The binder covers a surface of strands and adjoining loops on a NUMOD4 motif-containing HNH endonuclease from Enterobacterales, where exposed backbone and small hydrophobic patches lie among charged side chains. It is an 82-residue minibinder. All structures and binding effects described here are computed rather than measured.

Target sequence: MPEAWKDISGFEGIYQISDAGNLRSLDRTVLNKGSGCTYPIKGKSLKPRYDTDGYLITDLWKAGKKVTVKIHRLVAAAFIPGSAPEVDHINGRRDDNRAVNLRWASLSQNRANSHTRKNKSGVVGVRFSEGKKKPWQAYGRVNGKFKSLGHFPTKQLAAAARRKHIQEVMNA

Starting binder: SPLHEVRLPPVPVERVPEVLRRIGMAMYNLLKRLGAPGADVVIAQKRDGDYVTLTVLVNIPDRLADEFARELREYHRRLMAQ

Backbone model:
């Protein structure tokens, strides 16, 4: 399937967002307010930057005004039916802004999924402590507090406990 | 100043360079007359076959928006009739 592109709401004809999370500016013309001459600006691909929380962001410009936007919110608004206060990354990777990896989410659901951040175990919410009979710990947060979900002899058992915890939070 | 948008009727693609130059100068003079010579203007273009739709984006006070849009559309209409 070819990459699909849509105008960004409020920036029609200036910027577009794709279902792969790619961003581009379009060919446009600017008025030189000092002379009255017009000049073209060539469209190009835009490279986003990370914010302090690991989300990809960029600055969009509209008639001299700068607006900083989060890429995943642009993708969700353009390609995902519905709306909600937040947009969640299904696989927990905040820089993976493909439309298939996004969903509209409540604040409670989004906080639960933040525990999918990558760690040394390769599984979010699972960590390893050397030298223990049950070295794999599953963990999460409840009301902002750390909560152990148990210690397990295998990574797979810890991951299963983590998945169950996340499902329970997502279903609340 | 808030951002205002004026969508203009389609322009034949071969006339776009002429229309951009002329509406540019017309907007420059109009903004001076309205007391907003420092307003920023961007013209977005959307091609559909042999025609291009021009959309003007301008940051001017709300009180100027209707007159700006009316004057610009009238100028464009006259230009298209030439």
């Amino acid at each position: 399937m070819p990459e699909a592109w849509k105008d960004i709401s409020g920036f029609e004809g200036i910027y577009q967002i794709s279902d792969a999370g790619n961003l581009r500016s379009l060919d446009r013309t600017v008025l030189n307010k000092g002379s009255g001459c017009t000049y073209p600006i060539k469209g190009k691909s835009l490279k986003p930057r990370y914010d302090t929380d690991g989300y990809l962001i960029t600055d969009l410009w509209k008639a001299g005004k700068k607006v900083t936007v989060k890429i995943h919110r642009l993708v969700a608004a353009a390609f995902i039916p519905g709306s909600a206060p937040e947009v969640d990354h299904i696989n927990g990777r905040r820089d993976d802004n493909r439309a298939v990896n996004l969903r509209w989410a409540s604040l409670s659901q989004n906080r639960a999924n933040s525990h999918t951040r990558k760690n040394k175990s390769g599984v979010v919410g699972v960590r390893f402590s050397e030298g223990k009979k049950k070295p794999w710990q599953a963990y999460g947060r409840v009301n902002g507090k750390f909560k152990s979900l148990g210690h397990f002899p295998t990574k797979q058992l810890a991951a299963a406990a983590r998945r169950k915890h996340i499902q329970e939070v997502m279903n609340a | 100043s808030p951002l205002h948008e004026v969508r203009l009727p389609p322009v034949p693609v071969e006339r776009v360079p002429e229309v951009l130059r002329r509406i540019g100068m017309a907007m420059y003079n109009l903004l001076k007359r309205l007391g907003a010579p420092g307003a920023d203007v961007v013209i977005a273009q959307k091609r559909d076959g042999d025609y291009v739709t021009l959309t003007v984006l301008v940051n001017i006070p709300d009180r100027l928006a209707d007159e700006f849009a009316r004057e610009l559309r009238e100028y464009h209409r006259r230009l298209m009739a030439q």

At the start, the binder's second strand pairs with a target strand through backbone hydrogen bonds, from V41 to target L31 and from I43 to target T29. Its first helix lays Y28 across target K33 to G36. Residues belong to the binder unless marked as the target's. Each step modifies the baseline, the best design so far, and is compared with it.

## Step 1: P37V, D40T, L57R

The predicted binding call for P37V, D40T and L57R is a large loss. On the second strand, T40 reduces a salt bridge with target K33 to a hydrogen bond and leaves target A63. On the third, R57 keeps leucine's contact with target I14 and hydrogen-bonds to the backbone of target E12. Loop position 37 stays peripheral. A charge beside hydrophobic target I14 may be costly, but the replacements are not separated.

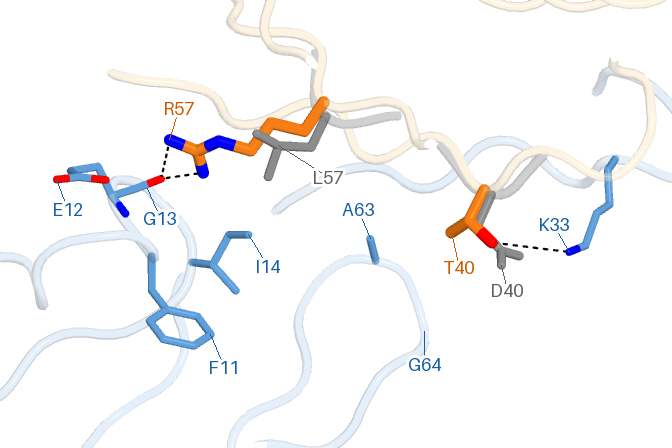
L57R and D40T near target E12, I14 and K33, with old side chains gray, new ones orange and target residues blue. Each close-up shows one of several predicted models, with close polar atoms joined by dashes; the discussion ignores those that don't recur across predictions.

## Step 2: L20Q, Y28L, N59M

With L20Q, Y28L and N59M, predicted binding comes out far weaker than for the baseline. Beforehand, helix residues L20 and Y28 rest on target T29 and K33 to G36, respectively, while third-strand N59 hydrogen-bonds to the backbone of target A63. The variant cannot be placed reliably, so its contacts are unknown.

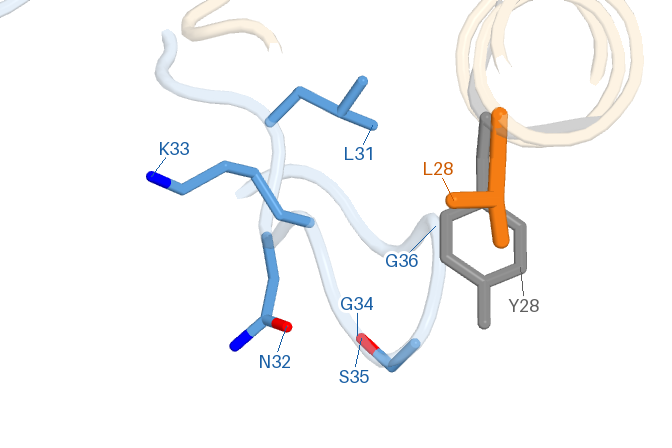
Y28L beside target L31 to G36.

## Step 3: L57F

In silico, L57F should raise affinity for the target. Leucine meets target I14, whereas phenylalanine also reaches target K62. The larger ring plausibly covers more nonpolar surface, spanning the isoleucine and the hydrocarbon stem of the lysine. L57F is carried forward.

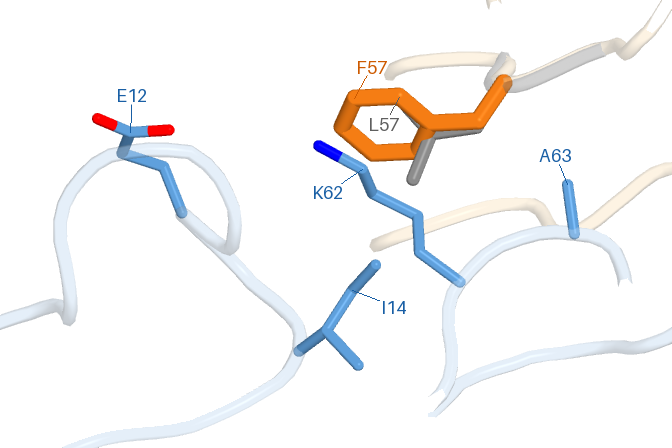
L57F beside target I14 and K62.

## Step 4: D40W

In terms of predicted binding, D40W makes the binder inferior to the baseline. Aspartate forms a salt bridge with target K33 and lies against target A63 and G64; tryptophan retains only the alanine contact. The backbone hydrogen bond from G38 to target K33 also disappears. Added bulk apparently cannot compensate for depriving this lysine of polar partners.

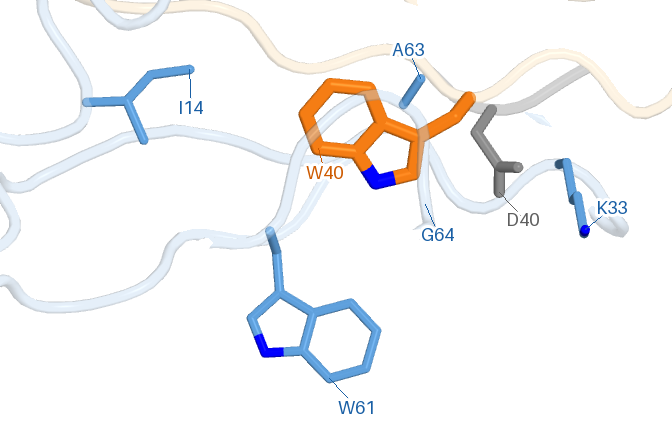
D40W with target K33, A63 and G64.

## Step 5: L3F, M27D, Q45R

With L3F, M27D and Q45R, the binder is expected to bind far less avidly. First-strand F3 adds target A63 to its contact with target K62, but second-strand R45 loses glutamine's hydrogen bond to target T29. Helix position 27, now charged, still only grazes target L31. I43 also stops resting against target T29, and Y28 lets go of target G34. These losses may outweigh the added contact, though no single replacement can be blamed.

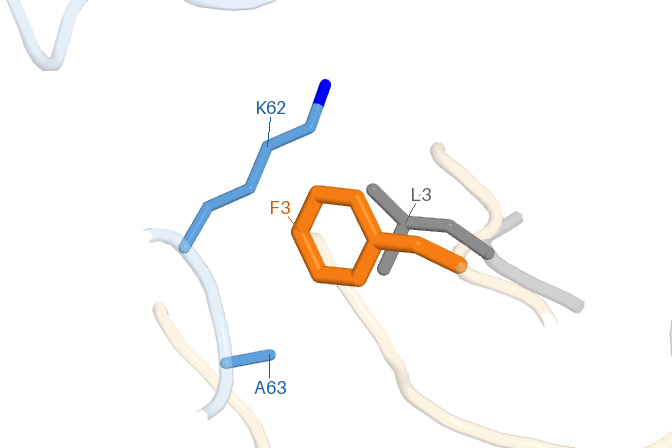
L3F beside target K62 and A63.

## Step 6: A44M, F57L, N59H

In a word, the prediction for A44M, F57L and N59H is worse. Second-strand M44 extends beyond target G13 to target L26, while H59, like the baseline's asparagine, makes only glancing contact. Returning to L57 gives up the ring's hold on target I14 and K62. Step 3 suggests that this reversal contributes, although L3 and L20 lose contacts too.

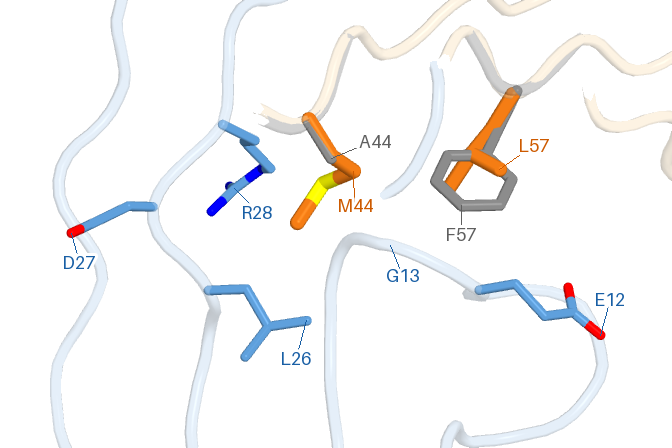
A44M and F57L near target E12, G13 and L26, with the old binder laid onto the new pose.

## Step 7: Y28L

The computed binding call for Y28L alone is a loss. Tyrosine spans target K33 to G36 and, in this baseline, hydrogen-bonds to the backbone of target G34. Leucine reaches only the ends of that stretch, and L20 also parts from target T29. A flat ring with a polar tip seems better suited to this glycine-rich turn, whose backbone is accessible.

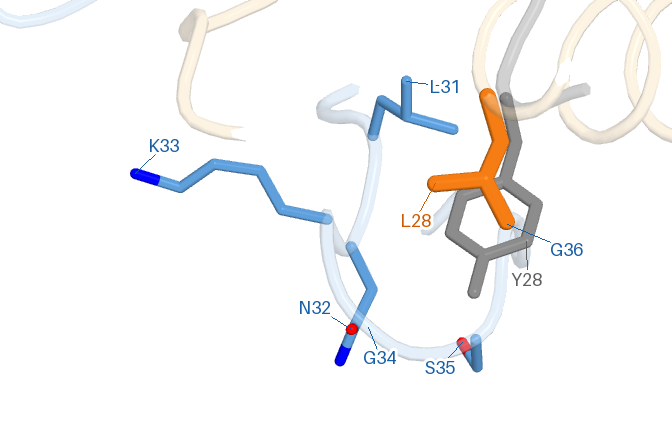
Y28L with target K33, G34, S35 and G36.

## Step 8: D40Y

With D40Y, modelled binding comes out weaker than for the baseline. Tyrosine lies against target I14, K62 and A63 but abandons the salt bridge to target K33, and V42 loses touch with target A63. As with tryptophan, an aromatic surface appears a poor exchange for the polar link.

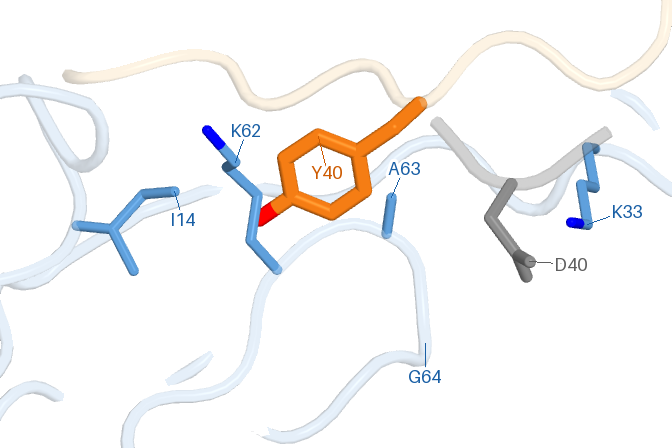
D40Y among target I14, K33, K62 and A63.

## Step 9: D40N

In silico, D40N should leave affinity about unchanged. Asparagine replaces the salt bridge with a hydrogen bond to target K33 and stays against target A63. This suggests that the negative charge is dispensable if a polar side chain of similar shape still engages the lysine. The baseline keeps D40.

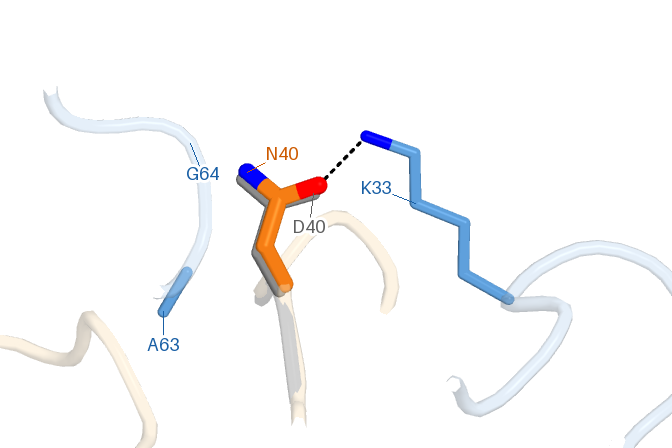
D40N beside target K33, A63 and G64.

## Step 10: L20V, D40I, Q45S

For target binding, L20V, D40I and Q45S are predicted to make the binder inferior to the baseline. V20 keeps its contact with target T29 and adds target T38. Nonpolar I40, however, loses the salt bridge to target K33, and the shorter S45 no longer hydrogen-bonds to target T29. Either missing polar link could contribute.

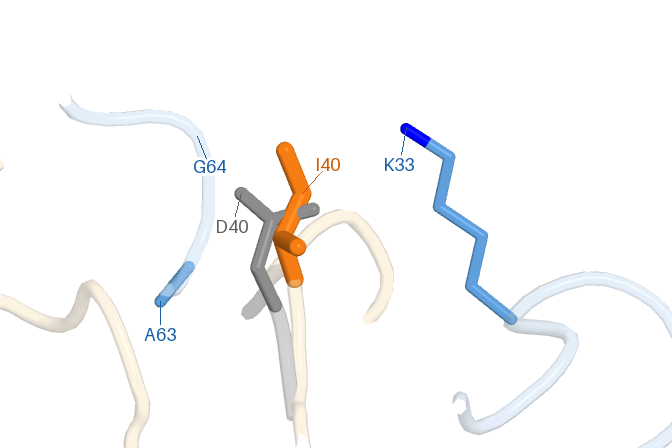
D40I beside target K33, A63 and G64.

## Step 11: L3V, R21E, K46R

With L3V, R21E and K46R, the binder is expected to bind far more avidly. Where leucine meets only target K62, V3 nestles against target K62, A63 and K65. On the second strand, R46 turns lysine's marginal approach to target D7 into a salt bridge, perhaps through arginine's longer reach and broader charged group. Helix position 21 only brushes target T38 before and after, although glutamate may suit a generally basic target. Credit cannot be divided, and all three replacements enter the baseline.

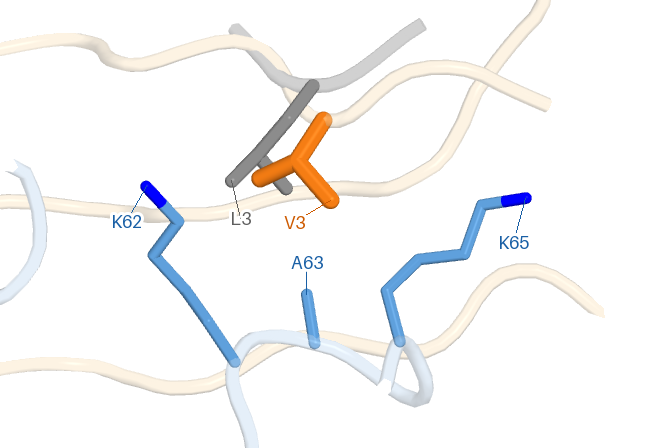
L3V beside target K62, A63 and K65.

## Step 12: G24Y, D40Q, A44M

Put briefly, the prediction for G24Y, D40Q and A44M is far worse. No dependable bound arrangement emerges, so new contacts cannot explain it. In the baseline, helix residue G24 sits near target L31, G36 and T38, where a tyrosine might not fit. The variant also alters the partners of target K33 and G13, at positions 40 and 44.

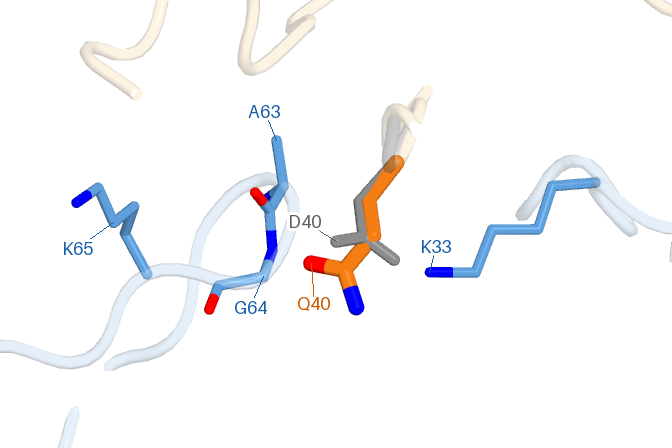
D40Q near target K33, A63 and G64, with the variant laid onto the earlier design's pose.

## Step 13: V41Y

The predicted binding call for V41Y is a large loss. Tyrosine still touches target L31, but the backbone hydrogen bond that valine makes with it is gone. Y28 also loses its contacts with target K33 and G34. The bulky ring probably disturbs the strand pairing and the neighbouring helix contact together.

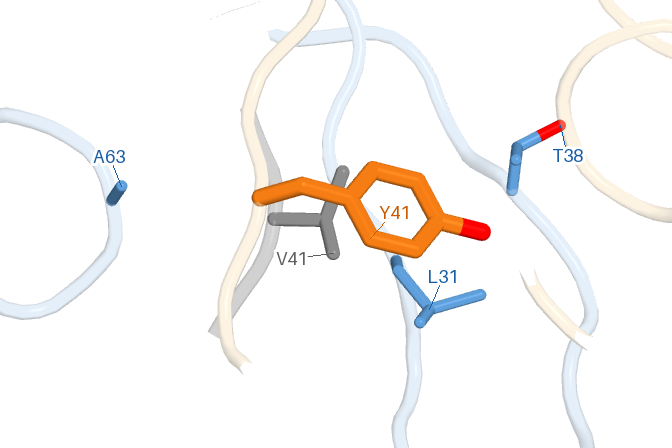
V41Y with target L31, T38 and A63.

## Step 14: G24S, V41I, V42R

With G24S, V41I and V42R, computed binding comes out far weaker than for the baseline. Each enlarges a residue close to the target: G24 and V41 near target L31, and V42 against target R28 and A63. Crowding, or repulsion between R42 and target R28, is conceivable, but the modelled complex is too uncertain to show either.

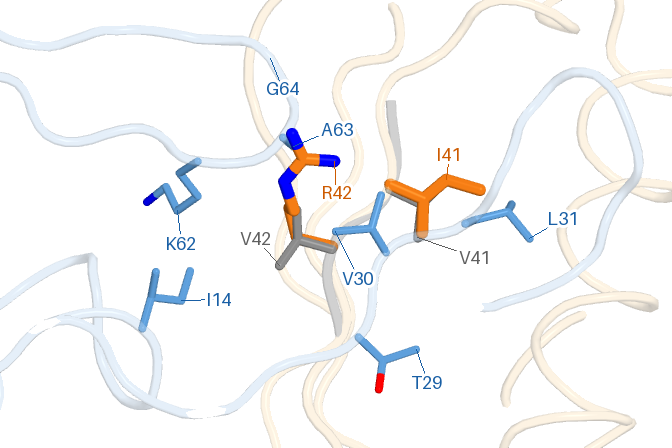
V42R and V41I near target T29, L31 and A63, with the variant laid onto the earlier design's pose.

## Step 15: L20R, D40L, R46H

In silico, L20R, D40L and R46H should lower affinity. R20 adds a hydrogen bond to its contact with target T29. L40 touches target K33 without pairing with its charge, and H46 gives up the salt bridge to target D7. Hydrogen bonds from S1, G38 and Q45 also vanish. Together, the lost polar links likely outweigh the new one.

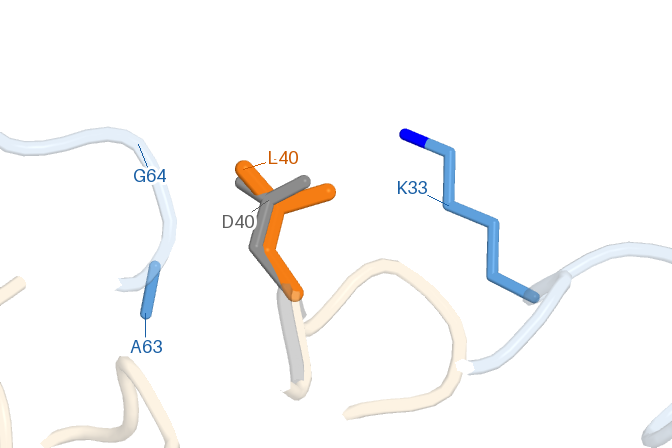
D40L beside target K33, A63 and G64.

## Step 16: P2Q

In terms of predicted binding, P2Q leaves the binder on par with the baseline. Neither residue at this loop position makes lasting contact with the target. Hydrogen bonds from S1, Y28 and G38 to target K65, G34 and K33, respectively, drop out, which suggests that they contribute little. P2Q is not kept.

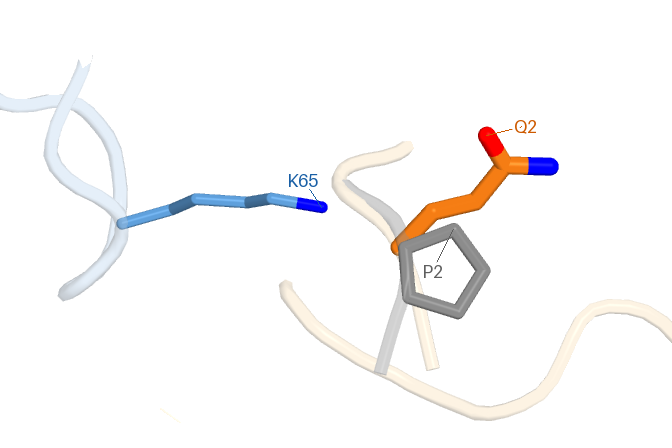
P2Q with target K65.

## Step 17: A39F

With A39F, the binder is expected to bind much as before. In the loop preceding the second strand, phenylalanine leans on target K33, which alanine scarcely reaches, while G38 loses its backbone hydrogen bond to that lysine. The changes may cancel, or both may be minor. The baseline keeps A39.

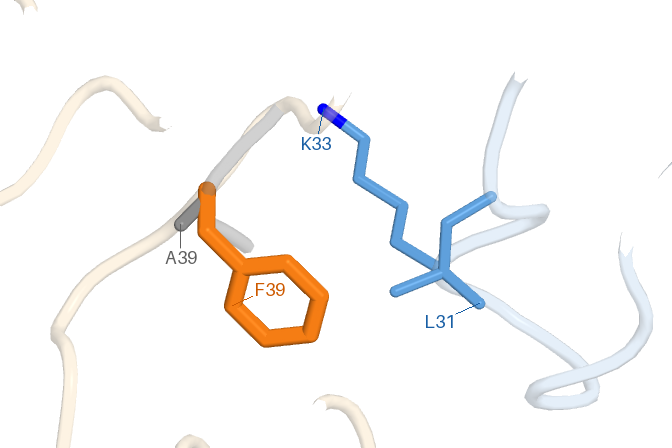
A39F beside target L31 and K33.

## The design and its interface

The best design overall comes from step 11. It carries L3V, R21E, K46R and L57F and is predicted to bind far better than the start, with a confidently modelled interface.

Final binder: SPVHEVRLPPVPVERVPEVLERIGMAMYNLLKRLGAPGADVVIAQRRDGDYVTLTVFVNIPDRLADEFARELREYHRRLMAQ

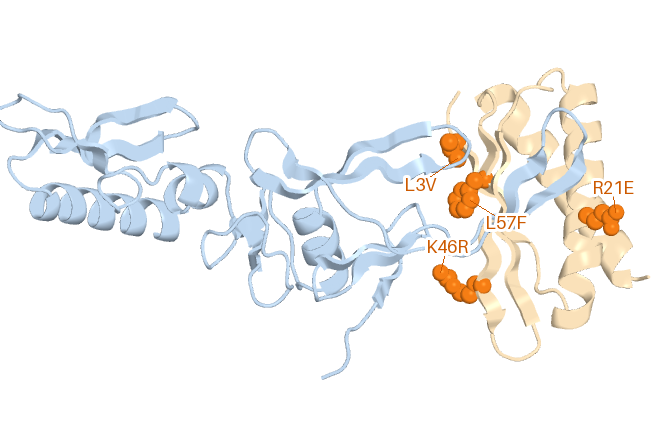
The whole final complex, with the target pale blue, the binder pale orange and side chains that differ from the start as orange spheres.

The predictions favor an interface built on the second strand, with a compact V41 and I43 pairing with the backbone of target L31 and T29. Along that strand, they favor aspartate or asparagine at position 40, facing target K33. Aromatic rings suit the flanks, with tyrosine at 28 over the target's glycine-rich turn and phenylalanine at 57 against target I14 and K62.

The favored design also has valine at 3 against target K62, A63 and K65, glutamate at 21, glutamine at 45 bonding to target T29, and arginine at 46 paired with target D7, although these are assessed only in combinations. The predictions argue against aromatic bulk at 40 or 41 and leucine at 28 or 57. Less directly, they discourage aliphatic residues at 40 and larger side chains at 24 or 42.